Substitutions in a nanobody against a GNAT acetyltransferase

The target is a GNAT family N-acetyltransferase from Staphylococcus auricularis.

Target sequence: MKFEVVTTKAQLEDVFEVRKAVFVKEQDVPLDIEIDEYEHEATHIVGYNETDKAIACACFRPYTNDSTIKVERVAISSDQRGQGLGFKLMRFVEEQARKEGYTHAILNAQSHAQGFYERLGYHVTGSPFYEANIEHITMKKPL

Starting nanobody: EVQLVESGGGLVQAGGSLRLSCVASGITKPILRMAWYRQPPGNERDWVATIVGEILYYADSVKGRFTVSRDNAKNTLYLQMNSLEPEDTATYYCWDYQNRIWGQGTLVTVSS

Here is the predicted structure of the unmutated complex.
């Protein structure tokens, strides 16, 4: 299992395919909402299995102030879930953000994933809301 | 003490070309994620183009006219600007996403 910061076109295409499979096809998020104006600001992360198949992605970008990132588009391919890969992915994201000098992370978790982020040390901030017809809750963590 | 210094700005007639440079100093490793922004007179700073390793992003307003590139041996980011229009008049800044610093800017004026 290998996580990398995306720097090549091939890696970006792999990220895009994981995002489409999870958010567009599996969760019915419209493609035009899935790709937004912040793509050029984001640090993209891709995860490969032992056969070099892309099976995981996430991204983060600067948010509101100089010290906070927003984590977005955290995904594991459905056939790879239940193996602790989400924890490994998030630890990689957080370590990369620390290396870039950030001190806080915020994310909008799908409500069913709240417990997962709580085990990583995130705390709920605010009330649930809907985005792309999926319920979300904002969560924060010091890095 | 990473520093970015832009150069290459000036006055040019519409339809002309300019090449901007952004030289990075004080770095200990290559800067992979860099961008060009511009601030038109009296307006906010707008994104122009970003380079992340091999990946290039361009604002719609400059696609096909501007090209971002870099020379890692010289720690220099370039912006080649062709088919310049008066709307391209601005102070151009380079941005280093990894060290989170701006350059001082270089003024480009495009006359009609």
């Amino acid at each position: 299992m290998k996580f990398e910061v995306v720097t090549t076109k091939a890696q970006l295409e792999d990220v895009f395919e994981v995002r489409k499979a999870v958010f567009v096809k599996e969760q019915d998020v419209p493609l035009d909402i899935e790709i937004d104006e912040y793509e050029h600001e984001a640090t993209h992360i891709v995860g490969y299995n032992e056969t070099d198949k892309a099976i995981a992605c996430a991204c983060f970008r600067p948010y509101t102030n100089d010290s906070t990132i927003k984590v977005e588009r955290v995904a594991i391919s459905s056939d790879q879930r239940g193996q602790g890969l989400g924890f490994k992915l998030m630890r990689f994201v957080e370590e990369q953000a620390r290396k870039e000098g950030y001190t806080h992370a915020i994310l909008n978790a799908q409500s069913h994933a709240q417990g997962f982020y709580e085990r990583l040390g995130y705390h709920v901030t605010g009330s649930p809301f809907y985005e792309a017809n999926i319920e979300h809750i904002t969560m924060k963590k010091p890095l | 003490e990473v520093q970015l210094v832009e150069s290459g700005g000036g006055l040019v007639q519409a339809g002309g070309s300019l090449r901007l440079s952004c030289v990075a100093s004080g770095i200990t490793k290559p800067i992979l994620r860099m961008a060009w922004y511009r601030q038109p007179p009296g307006n906010e700073r707008d994104w122009v183009a970003t380079i992340v390793g091999e990946i290039l992003y361009y604002a719609d307003s400059v696609k096909g006219r501007f090209t971002v590139s870099r020379d890692n041996a010289k720690n220099t980011l370039y912006l080649q600007m062709n088919s310049l229009e008066p709307e391209d008049t601005a102070t151009y800044y380079c941005w280093d996403y990894q060290n989170r610093i701006w350059g001082q800017g270089t003024l480009v004026t495009v006359s009609s």

Every structure and effect described here comes from a model's predictions, with nothing measured in a lab.

The first mutant is p.Leu32Asn, with residues numbered sequentially along each chain. The nanobody's Leu32, in CDR1, only grazes target Thr7. The substitution is predicted to be harmless. Asn32 makes no lasting contact, so the leucine probably contributes little, and the starting design remains the baseline.

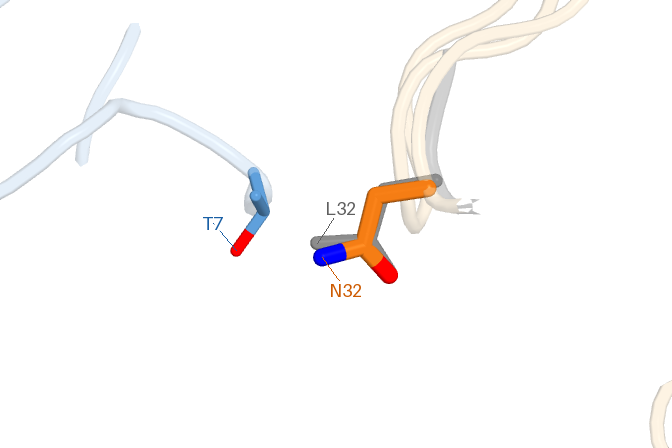
The p.Leu32Asn site near target Thr7, with the old side chain in gray, the new one in orange and the target in blue. These views use one predicted model apiece and draw its polar contacts as dashes; the text follows the consensus of the predictions, so the two can differ.

In CDR3, p.Tyr97Phe removes the hydroxyl from a ring that rests against target Glu41. Predicted affinity stays about level, and the baseline is unchanged. Phe97 just brushes target His40, Glu41 and Glu100, suggesting that neither the hydroxyl nor the tyrosine's closer packing is worth much.

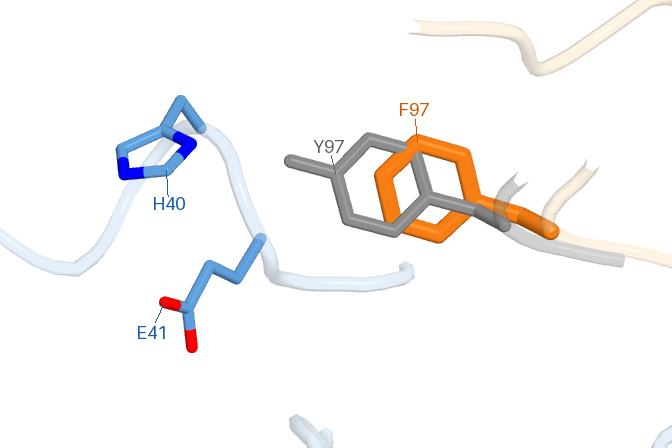
The p.Tyr97Phe substitution beside target His40 and Glu41.

Next, p.Arg33Lys changes a CDR1 arginine that hydrogen bonds to the backbone of target Glu41 and Ala42, and both bonds to and leans on target Thr43. This is predicted to be harmless, but is not adopted. Lysine keeps the backbone bonds and loses Thr43, while the nanobody's Tyr97 comes away from target Glu41. The lost contacts appear dispensable here.

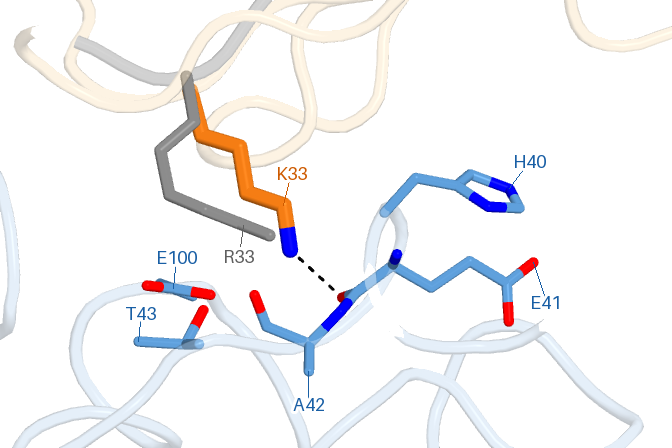
The p.Arg33Lys substitution with target Glu41, Ala42 and Thr43.

The mutant p.Arg33Thr/p.Tyr97Gln/p.Arg100Leu replaces both of those residues facing target Glu41, along with CDR3's Arg100, which bonds to the backbone of target Asp66 and lies against target Tyr102. It is expected to be a much weaker binder and is dropped. The model cannot place it reliably on the target. Losing several polar contacts at once may be the cause, but no single substitution can be blamed.

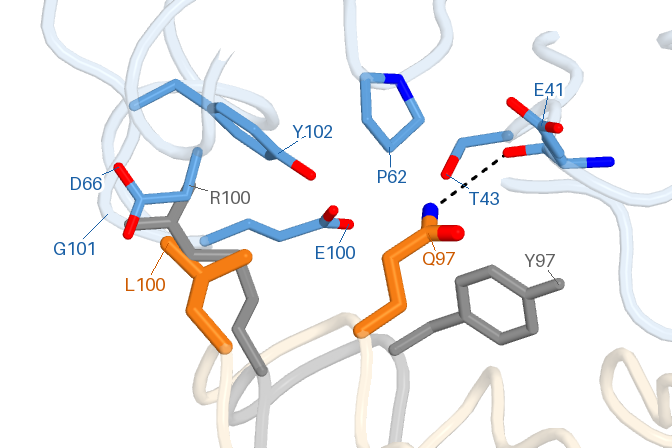
The p.Arg100Leu and p.Tyr97Gln sites with target Glu41, Asp66 and Tyr102.

With p.Tyr97Arg, a long, positively charged side chain replaces the ring lying on target Glu41. Predicted affinity increases, and this becomes the baseline. Arg97 forms a salt bridge with target Glu100, hydrogen bonds to the target's Thr43 and Glu41 backbone, and rests on its Pro62. Elsewhere, the nanobody's Tyr57 gains contact with target Glu39, and its Arg100 bonds to the backbone of target Glu100. Arginine's reach and charge plausibly suit this acidic patch better than an aromatic ring does.

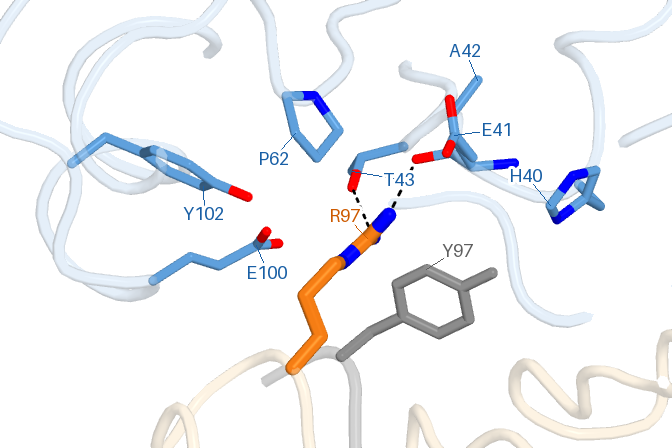
The p.Tyr97Arg substitution among target Glu41, Thr43, Pro62 and Glu100.

In CDR2, p.Ile55Asn puts a polar amide in place of an isoleucine nestled against target Val6, Thr7, Thr8 and Leu12. Predicted affinity decreases sharply, so isoleucine stays. Asn55 bonds to the backbone of target Thr8 but gives up the packing, and the nanobody's Arg100 no longer lies against target Tyr102. A hydrogen bond seems a poor trade for covering this patch with a hydrophobic side chain.

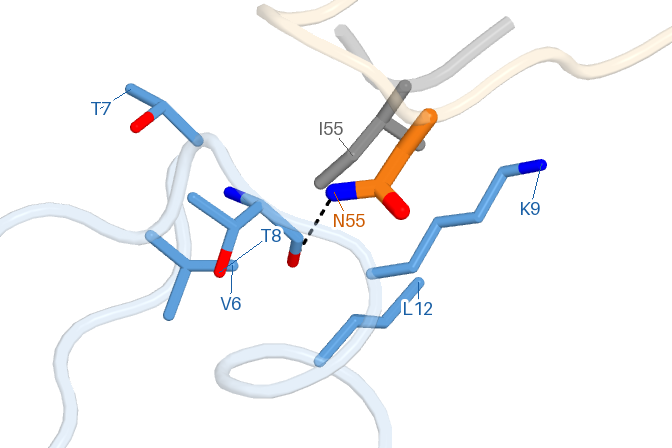
The p.Ile55Asn substitution facing target Val6, Thr7, Thr8 and Leu12.

Also in CDR2, p.Thr50Lys lengthens a residue that lightly touches target His40. The change is predicted to be very harmful and is discarded. No dependable binding arrangement emerges, so the reason is uncertain, but a long, charged side chain may not fit beside the histidine.

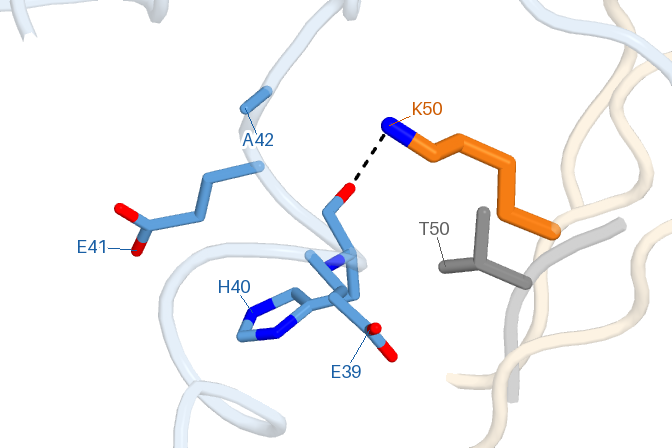
The p.Thr50Lys substitution near target Glu39, His40 and Glu41.

Back in CDR1, p.Arg33His replaces an arginine that, in the current baseline, only hydrogen bonds to target Thr43. This mutant is expected to be a stronger binder and becomes the baseline. His33 bonds to the backbone of target His40 and sits against target Glu41. The nanobody's Thr50 now bonds to and presses on that histidine, and its Arg97 reaches the backbone of target Phe60. In exchange, Ile55 loses target Val6, and Arg100 loses its bond to target Glu100. The compact ring may let the nanobody settle more closely around target His40.

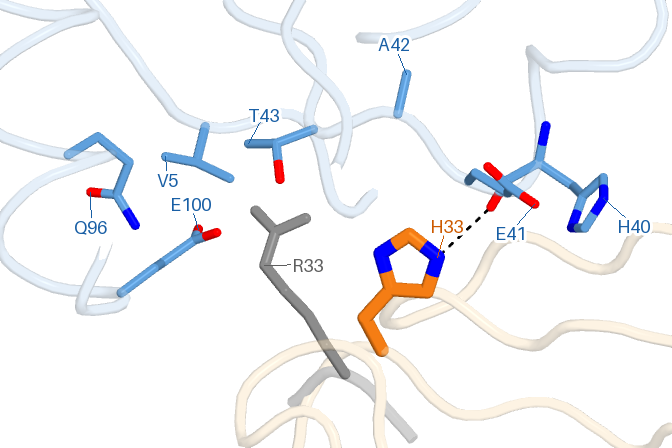
The p.Arg33His substitution with target His40, Glu41, Ala42 and Thr43.

The mutant p.Ile31Leu/p.Gly53His/p.Arg100Leu alters all three CDRs. Ile31 has no persistent contact, Gly53 skims target Thr7, and Arg100 bonds to the backbone of target Asp66 and Gly101 while resting on target Tyr102. Predicted affinity decreases steeply, and the baseline stands. With no trustworthy placement of the mutant, the contacts cannot show which substitution is responsible.

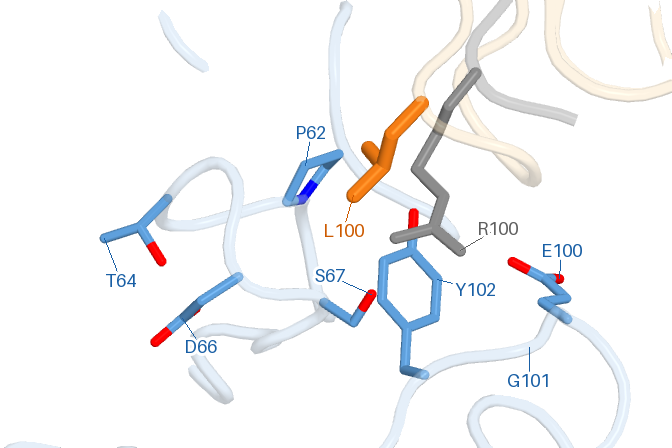
The p.Arg100Leu site in this mutant, with target Asp66, Gly101 and Tyr102.

Taken alone, p.Arg100Gly removes the side chain that spans target Asp66, Gly101 and Tyr102. It is predicted to be very harmful and is not kept. Glycine holds no stable contact with the target, which suggests that this CDR3 position is an anchor. The added backbone flexibility could also carry a cost.

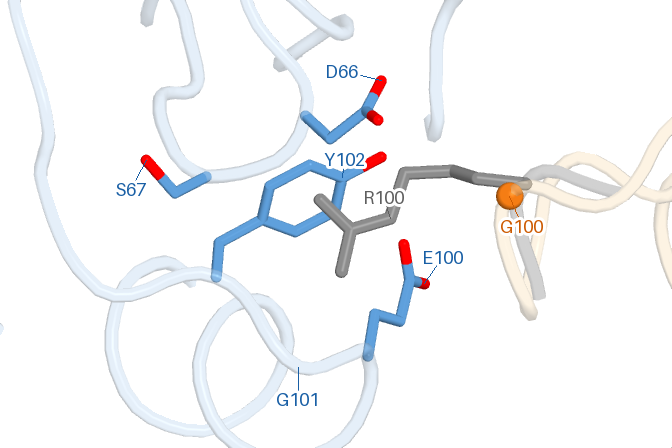
The p.Arg100Gly substitution opposite target Asp66, Gly101 and Tyr102.

The mutant p.Thr50Asp/p.Glu54Gln/p.Ile55Phe is confined to CDR2. Thr50 bonds to target His40, Glu54 pairs backbone to backbone with target Thr7 and touches target Thr8, and Ile55 covers target Thr7, Thr8 and Leu12. The result is expected to be a far weaker binder and is set aside. The model finds no convincing complex. A buried charge at position 50 or a bulky ring at 55 could be at fault, though neither is tested alone.

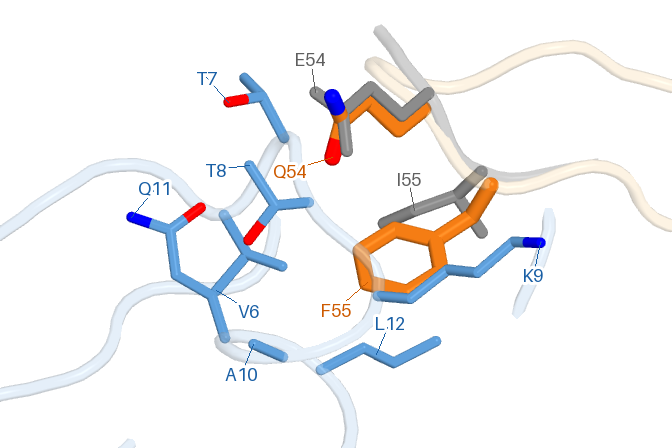
The p.Ile55Phe and p.Glu54Gln sites, overlaid on the earlier design's pose, with target Thr7, Thr8 and Leu12.

On its own, p.Ile31Leu reshapes a CDR1 side chain that has no regular contact with the target. Predicted affinity is essentially unchanged, and the baseline keeps isoleucine. Leucine stays clear of the target too, making it an unlikely sole cause of the loss in the earlier triple mutant.

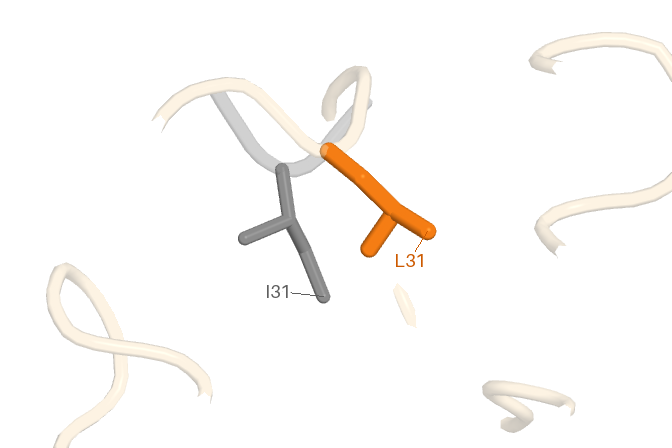
The p.Ile31Leu substitution, with no target residue near enough to be drawn.

With p.Arg100Ile, a branched hydrophobic residue replaces the arginine that bonds to target Asp66 and Gly101 and lies on target Tyr102. Predicted affinity decreases greatly, so arginine is retained. Ile100 touches target Asp66 and Tyr102 but makes no hydrogen bonds to them. In this setting, its packing apparently cannot make up for what arginine provides.

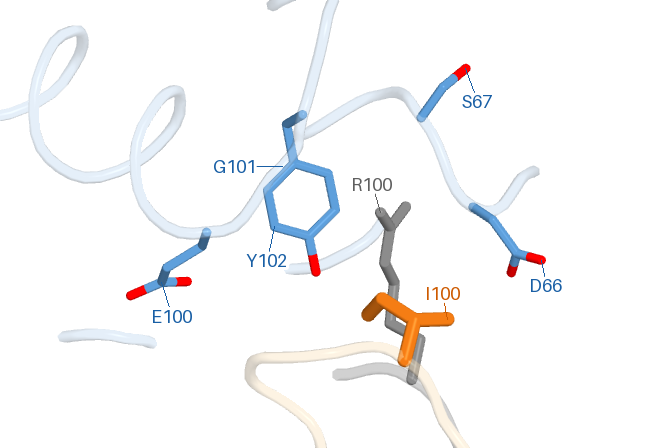
The p.Arg100Ile substitution beside target Asp66, Gly101 and Tyr102.

The mutant p.Thr50Val/p.Glu54Leu/p.Arg100Trp makes three polar residues hydrophobic: Thr50 at target His40, Glu54 at target Thr7 and Thr8, and Arg100 at target Asp66, Gly101 and Tyr102. The combination is predicted to be severely harmful and goes no further. Its position on the target is unresolved. Valine lacks the hydroxyl that threonine offers the histidine, and tryptophan may be too bulky, but their effects cannot be separated.

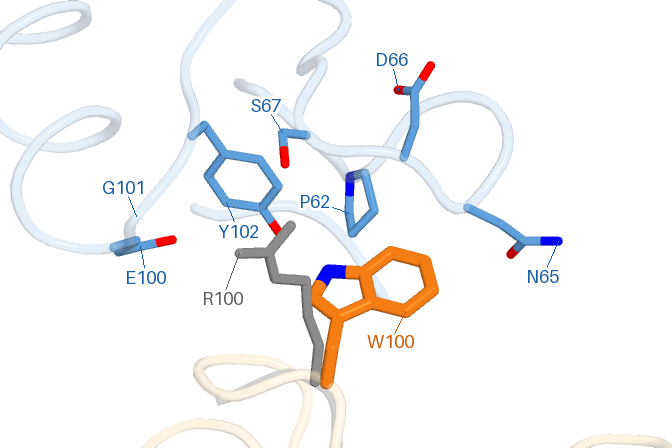
The p.Arg100Trp site, superimposed on the earlier design's pose, with target Pro62, Asp66 and Tyr102.

Then comes p.Tyr57Lys/p.Arg97Gln/p.Arg100His. CDR2's Tyr57 lies against target Glu39 and His40; Arg97 engages target Glu41, Thr43, Phe60, Pro62 and Glu100; and Arg100 holds target Asp66, Gly101 and Tyr102. This is expected to be a much weaker binder, leaving the baseline in place. No reliable contacts can be read from it, perhaps because too much of the interface is disturbed at once.

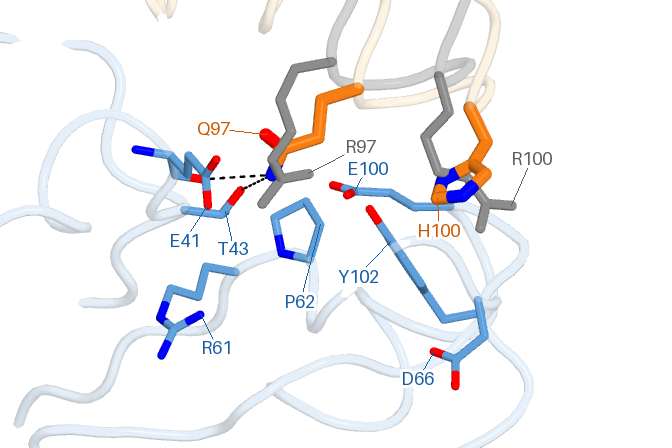
The p.Arg97Gln and p.Arg100His sites with target Glu41, Thr43, Asp66, Glu100 and Tyr102.

The single substitution p.Arg97Leu replaces the arginine that forms the salt bridge to target Glu100, bonds to target Glu41, Thr43 and Phe60, and touches target Pro62. It is predicted to be harmless, though the baseline keeps arginine. Leu97 simply rests on target Glu41. Meanwhile, the nanobody's His33 gains contact with target Ala42, and its Arg100 presses on target Asp66 and regains the backbone of target Glu100. These adjustments may compensate, and the salt bridge appears optional in this background.

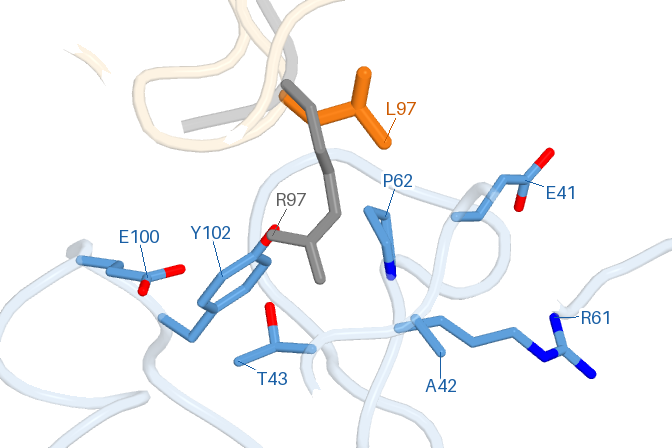
The p.Arg97Leu substitution among target Glu41, Thr43, Pro62 and Glu100.

The mutant p.Val52Asn/p.Gly53His/p.Arg100Leu spans CDR2 and CDR3. Val52 grazes target Val6, Thr7 and His40, Gly53 skims target Thr7, and Arg100 holds target Asp66, Gly101 and Tyr102. Predicted affinity increases, and all three substitutions enter the baseline. Asn52 only brushes target Thr7 and Ala42, His53 settles against target Thr7, and Leu100 fits against target Pro62, Asp66 and Tyr102. The nanobody's Tyr57 now reaches target Leu12, its Trp95 meets target Glu41, and its Arg97 trades a bond to target Phe60 for one to target Tyr102. Its Leu32 loses contact with target Thr7.

The same His53 and Leu100 are predicted to be very harmful when accompanied by p.Ile31Leu instead. That contrast suggests Asn52 helps the combination work, although its faint contacts do not explain how.

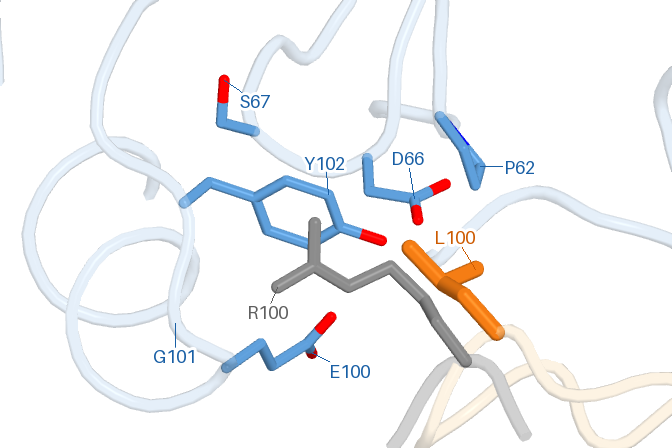
The p.Arg100Leu site in this mutant, with target Pro62, Asp66 and Tyr102.

In p.Thr50Leu/p.Tyr57Arg/p.Trp95Asp, the residues replaced are Thr50, bonded to target His40; Tyr57, lying across target Leu12, Glu39 and His40; and CDR3's Trp95, resting on target Glu41. Predicted affinity decreases sharply, and the mutant is not adopted. The model cannot settle on a complex. Losing two aromatic surfaces and a hydroxyl, while placing an acid near a target glutamate, is a plausible combined cause.

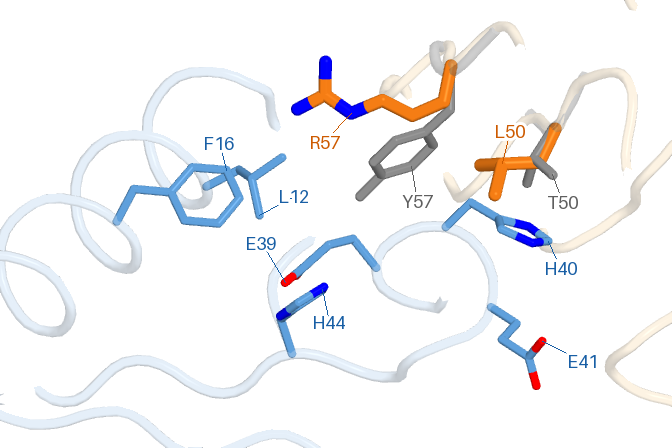
The p.Tyr57Arg and p.Thr50Leu sites, laid over the earlier design's pose, with target Leu12, Glu39 and His40.

The best design overall carries p.Arg33His/p.Val52Asn/p.Gly53His/p.Tyr97Arg/p.Arg100Leu. It is expected to be a much stronger binder than the starting nanobody, and its interface is modelled with confidence.

Final sequence: EVQLVESGGGLVQAGGSLRLSCVASGITKPILHMAWYRQPPGNERDWVATINHEILYYADSVKGRFTVSRDNAKNTLYLQMNSLEPEDTATYYCWDRQNLIWGQGTLVTVSS

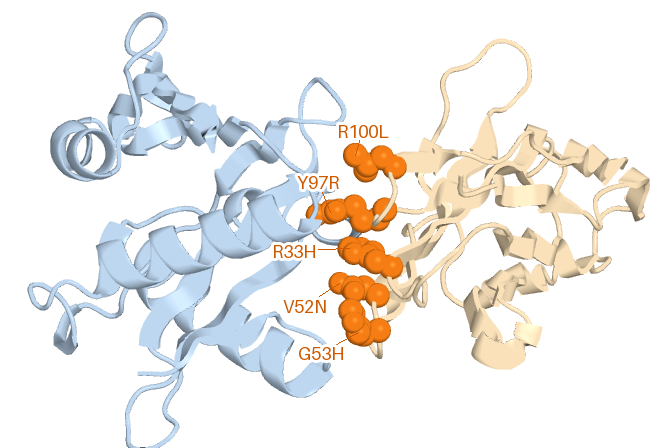
The whole final complex, with the target in pale blue, the nanobody in pale orange and the side chains that differ from the start as orange spheres.

The predictions favor a binder that closely surrounds target His40 and Glu41. On the nanobody, His33, Thr50 and the framework residue Trp47 supply hydrogen bonds and packing there, while Tyr57 and Trp95 add aromatic surface. Histidine is preferred to arginine at position 33, where lysine only matches arginine. Position 50 appears to suit a small polar side chain: lysine is strongly disfavored, as is every tested combination that replaces the threonine.

Along target Thr7, Thr8 and Leu12, the predictions favor hydrophobic isoleucine at nanobody position 55, supported by Glu54's backbone bond and His53's ring. Asparagine at 55 is a substitution to avoid. The changes tried alone at nanobody positions 31 and 32 matter little.

In CDR3, position 97 does better with arginine than with an aromatic ring, though leucine does about as well as arginine once His33 is present. Position 100 needs a side chain that reaches target Asp66 and Tyr102: either arginine, or leucine in the company of Asn52 and His53. Glycine or isoleucine alone at that position is strongly disfavored, as are the mutants that replace several established contact residues at once.